Scientist: The target is a YCII-related domain-containing protein from Actinomycetes: MYLVQLSFLPSVEGREFPGDVREMLYSSARAEDGLEHVSVSEKPGADPVIGLFLLSPDLAGAERTAALLWGRAAERHPELADHQLFRAEVPLIDDGGDWPGEGV

The starting binder is a nanobody: DVQLVESGGGLVQPGGSLRLSCAASGFTSNGGTEGWFRQAPGKEREFIGTILIRFGFTWYAVSEKGRFTISRDNSKNTLYLQMNSLRPEDTAVYYCARDPDRYDADDYDYWGQGTLVTVSS

Predicted starting complex, target first:
């Protein structure tokens, strides 16, 4: 299982994710995507991060699936398209518990 | 009519650089993905990389990381492939492709006719 972190460019004012962004991502996922969990981190003063927990045979496939899943979600839910995706990467640093969804 | 037209191919020396263009026309949406592929004579078509058109996010085949850069000018509906440090094994016909709305990793609906890149001393 891979955790892929979606990172977004700083957006113009008023840019919290919709309250149902997790549901939007789940509804946009296909069975072959292997989506197991979605975490959302919107800390004051920090850029928002979405974590996608994906069952994938490899890292490159997980990162590609994550980016495509965001693209599908944004196509179906135009309010997500205002959030400019900048990066979709598995984190290279293991800090022992800084996974999305652990500290909430 | 939807159309993808590649350009910028030609003869280049090893170690050289080349920028390919892919002009898209007739598409009604700026969503989906565009990608670059290549096919050398007698070989299977090989994936190079993809861009999410709306977000500008890119990913590449592992073998091409660091030498090739994909970009897009959305105001011109033109996809680019910047190729650096070219080698004779990069000789191929290069194709652009587009998936306008499905967001499938392995399935592109529209393909250009290709542009030949020859890397030779």
């Amino acid at each position: 299982m891979y955790l892929v972190q979606l990172s977004f460019l700083p957006s113009v004012e008023g840019r919290e994710f919709p309250g149902d962004v997790r549901e939007m991502l789940y509804s946009s996922a296909r069975a072959e995507d292997g989506l197991e969990h979605v975490s959302v981190s919107e800390k004051p003063g920090a850029d928002p991060v979405i974590g996608l927990f994906l069952l994938s045979p490899d890292l490159a496939g997980a990162e590609r699936t994550a980016a495509l899943l965001w693209g599908r979600a944004a196509e179906r839910h135009p309010e997500l398209a205002d959030h400019q995706l900048f990066r979709a990467e598995v984190p290279l640093i293991d800090d022992g518990g800084d996974w999305p969804g652990e500290g909430v | 009519d939807v159309q993808l037209v590649e350009s910028g191919g030609g003869l280049v020396q090893p170690g050289g650089s080349l920028r390919l263009s892919c002009a898209a026309s007739g598409f009604t949406s700026n969503g989906g993905t565009e990608g670059w592929f290549r096919q050398a004579p007698g070989k299977e078509r090989e994936f190079i990389g993809t861009i999410l058109i709306r977000f500008g996010f890119t990913w590449y085949a592992v073998s091409e990381k660091g030498r090739f850069t994909i970009s897009r000018d959305n105001s011109k509906n033109t996809l680019y492939l910047q190729m650096n440090s070219l080698r004779p094994e990069d000789t191929a016909v290069y194709y652009c492709a587009r998936d306008p709305d499905r967001y499938d990793a392995d399935d592109y609906d529209y393909w250009g006719q290709g542009t030949l890149v020859t890397v030779s001393s």

With residues numbered sequentially along each chain, rather than by an antibody scheme, where do they meet?

Colleague: Mainly along the target helix carrying Arg64, Leu68 and Glu75, with the strand around Arg87 and loop residue Arg30 also involved. The nanobody's CDR2 spans helix and strand, while CDR3 covers the helix and reaches Arg30. All structures and outcomes here are computed, not measured in an assay. Each variant is compared with the incumbent, the best design so far.

Scientist: What does R54A do in the binder's CDR2?

Colleague: Predicted affinity falls. Arg54 forms a salt bridge with target Glu75, whereas alanine only grazes target Gln84. Losing the charge pair is the likely cost.

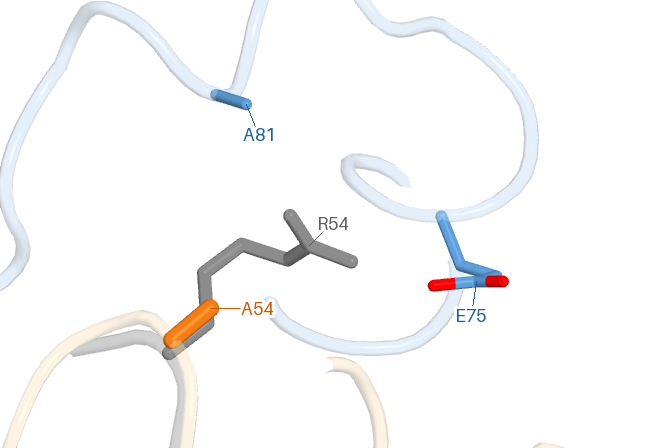
R54A is shown with target Glu75 and Ala81, the old side chain in gray, the new in orange and target residues in blue. Throughout, dashed lines are the polar contacts of just the one model drawn; some don't hold up in repeat predictions, and the text doesn't count them.

Scientist: And T33P, in CDR1?

Colleague: That swap is expected to reduce affinity. Thr33 only brushes target Leu68, and the proline variant cannot be placed reliably. Proline restricts the backbone and removes its amide hydrogen, so it may distort the loop.

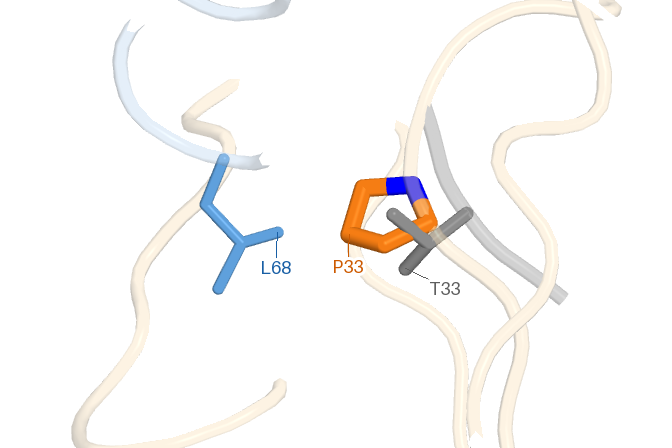
T33P is shown beside target Leu68.

Scientist: What about R102N, in CDR3?

Colleague: Predicted affinity decreases. Both residues make a backbone hydrogen bond with target Arg30, so the local contact doesn't explain it. Elsewhere, binder Leu52 leaves target Ala67, and binder Phe55 loses its packing against Trp70 and hydrogen bond to Gln84. Those losses may outweigh the gains, which include a salt bridge from binder Asp106 to target Arg64.

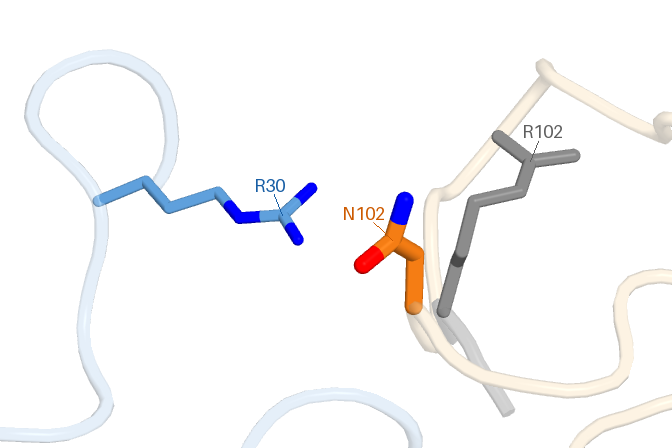
R102N is shown with target Arg30.

Scientist: How does A105G fare in the same loop?

Colleague: Predicted affinity is essentially unchanged, so the incumbent stays. Ala105 rests against target Arg64, while glycine just skims Arg64 and Leu68. The methyl group apparently contributes little.

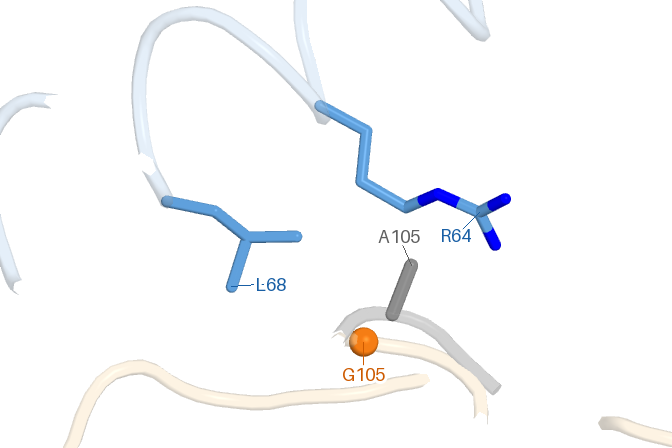
A105G appears with target Arg64 and Leu68.

Scientist: What happens with Y103K, also in CDR3?

Colleague: Predicted affinity falls sharply. Tyr103 lies against target Leu68, Gly71, Arg72 and Glu75, with a backbone hydrogen bond to Arg72 and another hydrogen bond to Glu75. The lysine variant has no dependable placement. A flexible, charged chain probably cannot replace a flat ring over the surface that Gly71 leaves open.

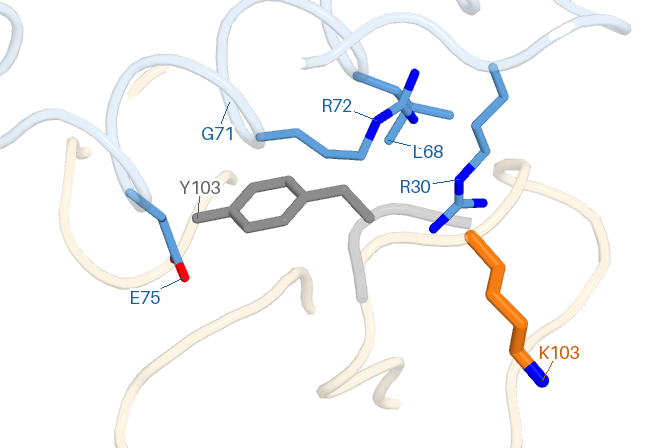
Y103K is shown with target Arg30, Leu68, Gly71, Arg72 and Glu75.

Scientist: What does T33S do in CDR1?

Colleague: It is expected to enhance affinity, and this variant becomes the incumbent. Serine, like threonine, only brushes target Leu68, but contacts shift elsewhere. Binder Phe47, Phe55 and Trp59 gain packing against target Arg64, Gly71 and Ala60, respectively. Meanwhile binder Leu52 loosens from Ala67, and Phe55 loses its packing and hydrogen bond with Gln84. Removing a methyl group may let the nanobody settle differently on the helix.

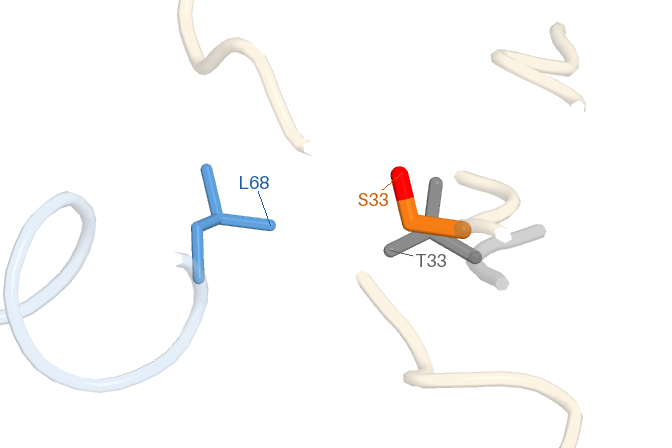
T33S is shown beside target Leu68.

Scientist: With Ser33 carried forward, what about R54F in CDR2?

Colleague: Predicted affinity decreases greatly, and the binder's position becomes uncertain. Phenylalanine cannot reproduce arginine's salt bridge to target Glu75. Together with the alanine result, this suggests that the charge matters and that bulk is no substitute.

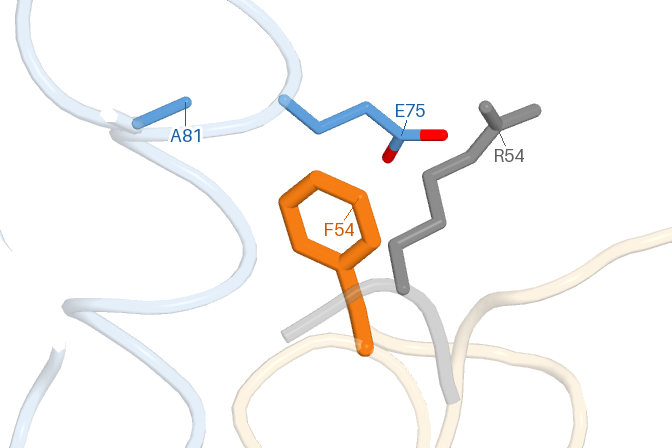
R54F appears with target Glu75 and Ala81.

Scientist: And Y103W in CDR3?

Colleague: It is expected to reduce affinity substantially. Tyrosine's packing and hydrogen bonds along the target helix give way to no clear arrangement. Tryptophan is aromatic too, but larger and without the hydroxyl, so aromatic character alone seems insufficient.

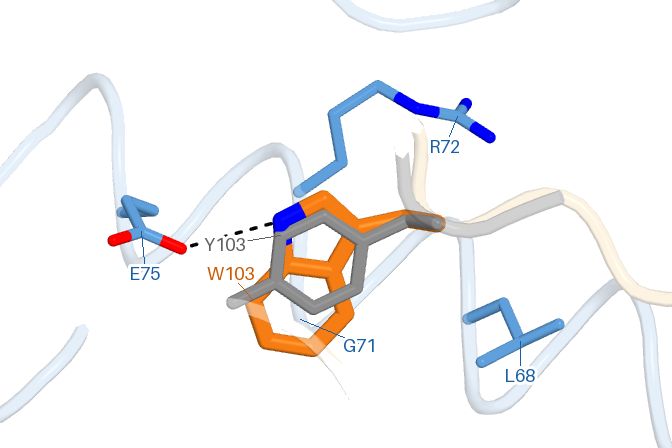
Y103W is shown with target Leu68, Gly71, Arg72 and Glu75.

Scientist: Next door, how does D104V turn out?

Colleague: There is a large fall in predicted affinity. Asp104 forms a salt bridge with target Arg30, though it also sits near the target's negatively charged Glu32. No reliable complex emerges with valine, whose branched, nonpolar side chain probably suits this charged patch poorly.

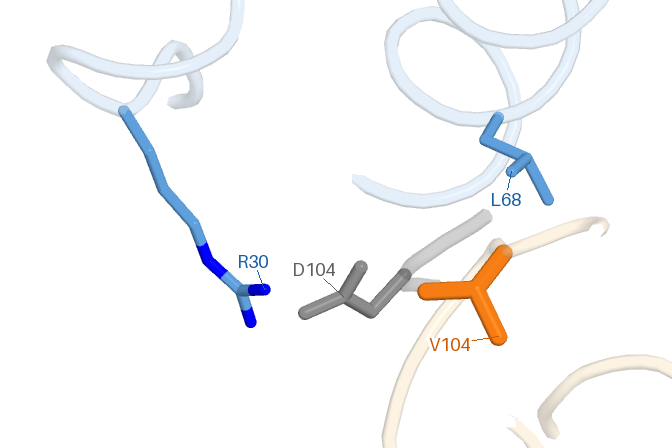
D104V is laid onto the earlier design's pose, with target Arg30 and Leu68.

Scientist: What about L52W in CDR2?

Colleague: Predicted affinity falls steeply. Leu52 makes only glancing contact with target Ala67, Leu68 and Gly71, and the tryptophan variant has no trustworthy placement. Light contact need not mean spare room: the large ring may crowd the helix or neighboring binder residues.

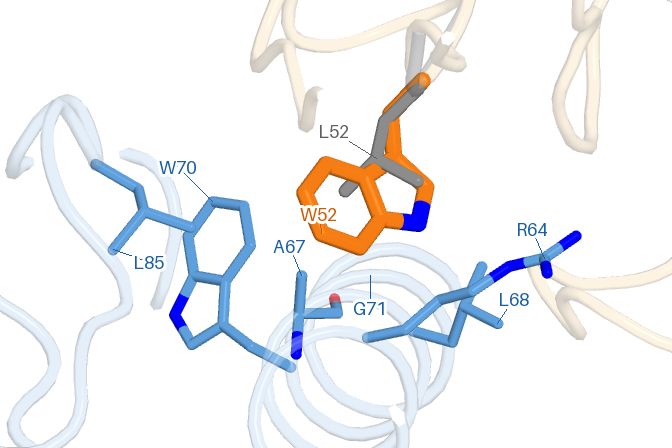
L52W is laid onto the earlier design's pose, with target Arg64, Ala67, Leu68, Trp70, Gly71 and Leu85.

Scientist: And F57I, further along CDR2?

Colleague: That swap is expected to reduce affinity greatly. Phe57 bridges the target's helix at Ala67 and its stretch from Leu85 through Ala88. With isoleucine, the docking is unresolved. It remains hydrophobic, but probably cannot cover the same broad surface.

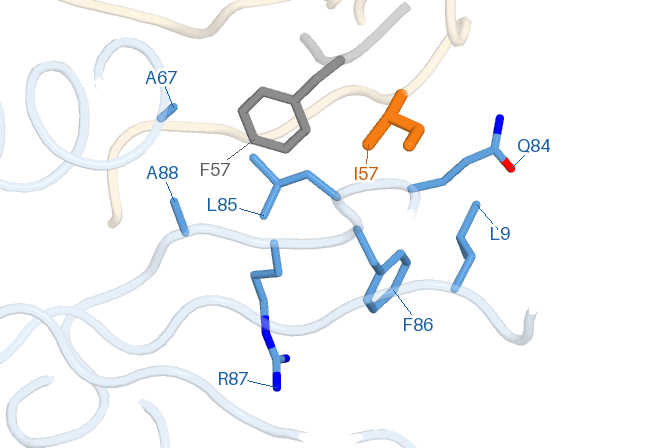
F57I appears with target Leu9, Ala67 and Gln84 through Ala88.

Scientist: What does Y103L do in CDR3?

Colleague: Predicted affinity decreases. Leucine keeps the packing against target Leu68, Gly71 and Arg72, and the backbone hydrogen bond to Arg72, but loses tyrosine's contacts with Glu75. Binder Arg54 also loses its salt bridge to Glu75, and binder Arg102 its backbone bond to Arg72. New Glu75 contacts from binder Gly32 and Phe55 apparently don't compensate. Tyrosine's hydroxyl may help organize this polar network.

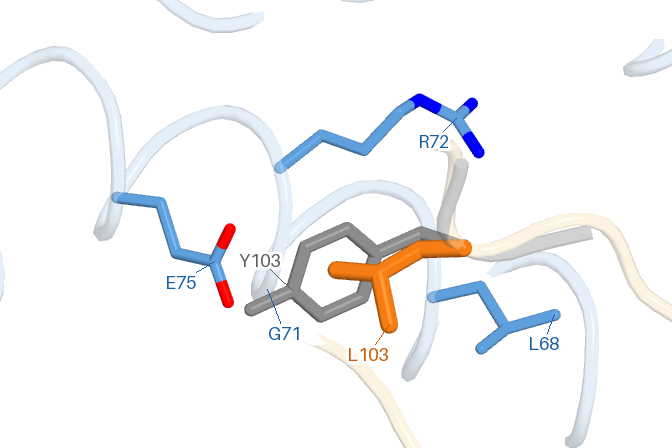
Y103L is shown with target Leu68, Gly71, Arg72 and Glu75.

Scientist: How about F57M in CDR2?

Colleague: Predicted affinity falls a long way. The ring's contacts across the target's helix and strand have no well-defined replacement. Methionine offers length, but presumably lacks the rigid, flat face this patch favors.

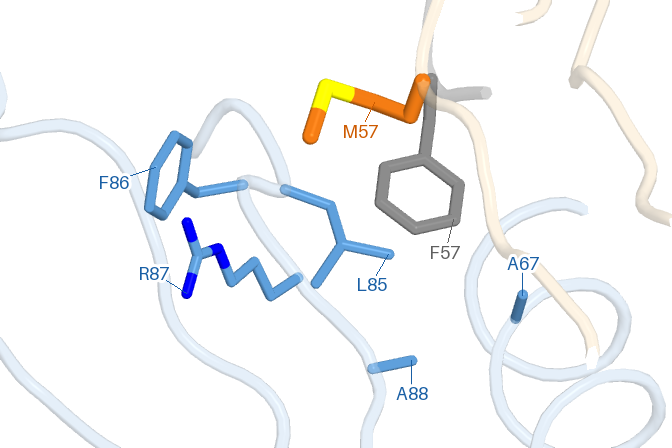
F57M appears with target Ala67 and Leu85 through Ala88.

Scientist: And F57V?

Colleague: Again predicted affinity decreases sharply, with no settled binding geometry. Valine is probably too short to span target Ala67 and the strand as phenylalanine does. Isoleucine, methionine and valine together suggest that shape matters here beyond hydrophobicity.

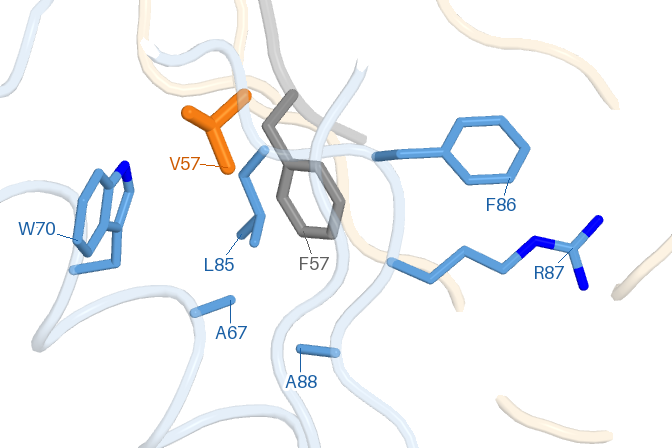
F57V is shown with target Ala67, Trp70 and Leu85 through Ala88.

Scientist: What happens with D104Q in CDR3?

Colleague: Predicted affinity rises, making this variant the incumbent. Glutamine trades aspartate's salt bridge with target Arg30 for a hydrogen bond, and removes the negative charge near target Glu32. The likely benefit is relief from repulsion while keeping a polar link. Valine also removes the charge, but its side chain cannot supply that link.

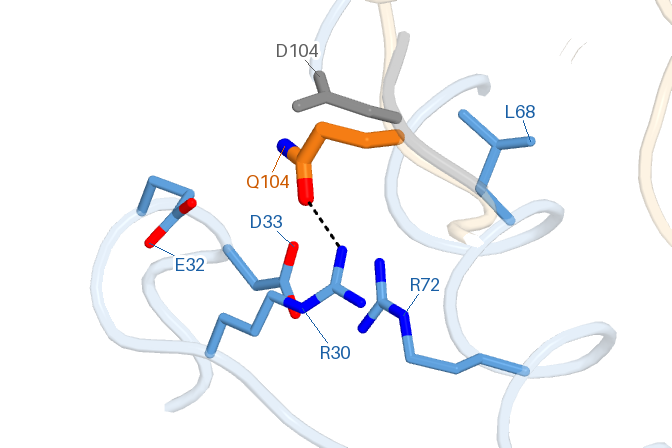
D104Q appears with target Arg30, Glu32, Asp33, Leu68 and Arg72.

Scientist: Starting from Ser33 and Gln104, what does Q104S do?

Colleague: It is expected to reduce affinity. Glutamine's hydrogen bond to target Arg30 disappears, leaving faint contacts with Arg30, Leu68 and Arg72. Serine is neutral and polar too, but seems too short to make the bond.

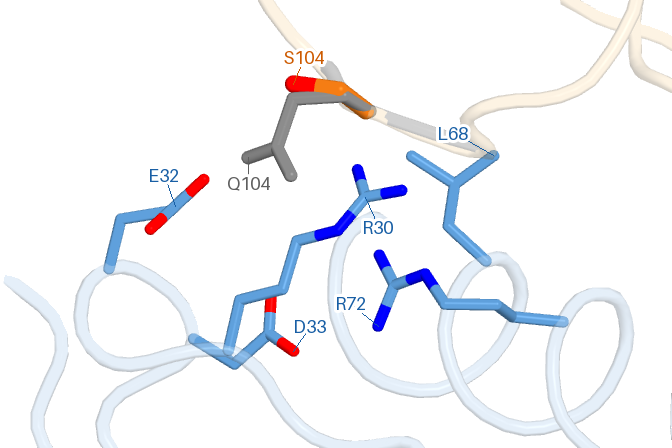
Q104S is shown with target Arg30, Glu32, Asp33, Leu68 and Arg72.

Scientist: And Q104P?

Colleague: Predicted affinity falls heavily, and the variant cannot be positioned with confidence. Proline's side chain cannot replace glutamine's hydrogen bond to target Arg30, and it may also bend CDR3 beside binder Tyr103.

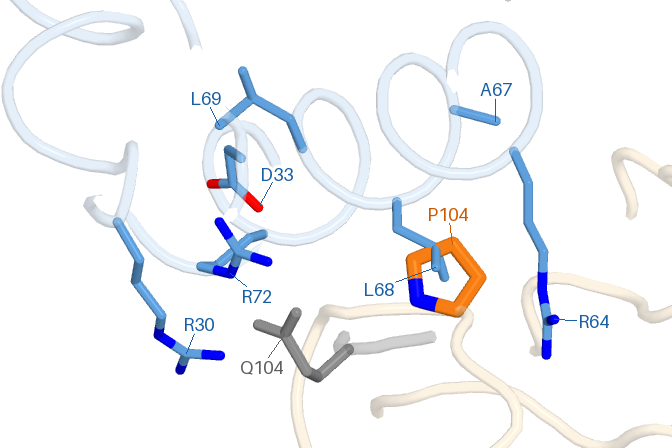
Q104P is laid onto the earlier design's pose, with target Arg30, Asp33, Arg64, Ala67, Leu68, Leu69 and Arg72.

Scientist: Which design comes out best overall?

Colleague: The one carrying T33S and D104Q: DVQLVESGGGLVQPGGSLRLSCAASGFTSNGGSEGWFRQAPGKEREFIGTILIRFGFTWYAVSEKGRFTISRDNSKNTLYLQMNSLRPEDTAVYYCARDPDRYQADDYDYWGQGTLVTVSS

Its predicted affinity is far higher than the starting design's, although confidence in the modelled interface is only moderate.

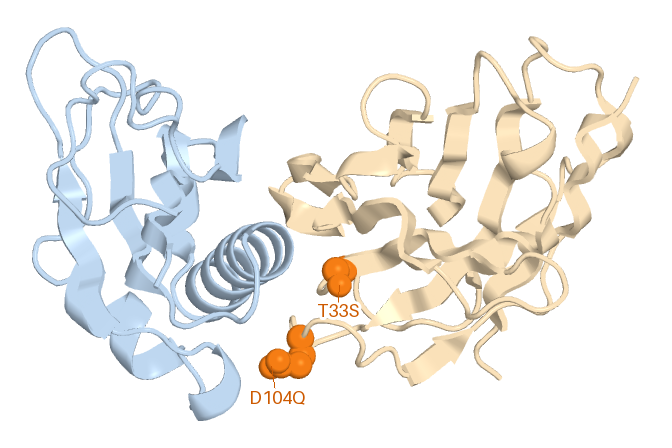
The final complex shows the target in pale blue and the binder in pale orange, with the side chains changed by T33S and D104Q as orange spheres.

Scientist: So what does this target want from a binder?

Colleague: The predictions favor closely fitted aromatic rings with polar partners around them. On the binder, that means phenylalanine at 57 across the helix and strand, and tyrosine at 103 lying on the helix and bonding to target Glu75. Arginine at 54 pairs with that same glutamate. Position 104 favors glutamine, neutral yet long enough to hydrogen-bond with target Arg30, and position 33 favors serine, probably for an indirect effect on fit.

Binder Phe55 and Trp59 add packing, while Phe47, Asp106 and Tyr108 gather around target Arg64, though no swap tests these directly. The predictions also favor keeping Leu52 and Arg102, and tolerate either alanine or glycine at 105. They argue against proline at 33 or 104, valine or serine at 104, tryptophan at 52, removing the charge at 54, and replacing either Phe57 or Tyr103 with a side chain that is merely hydrophobic or merely large.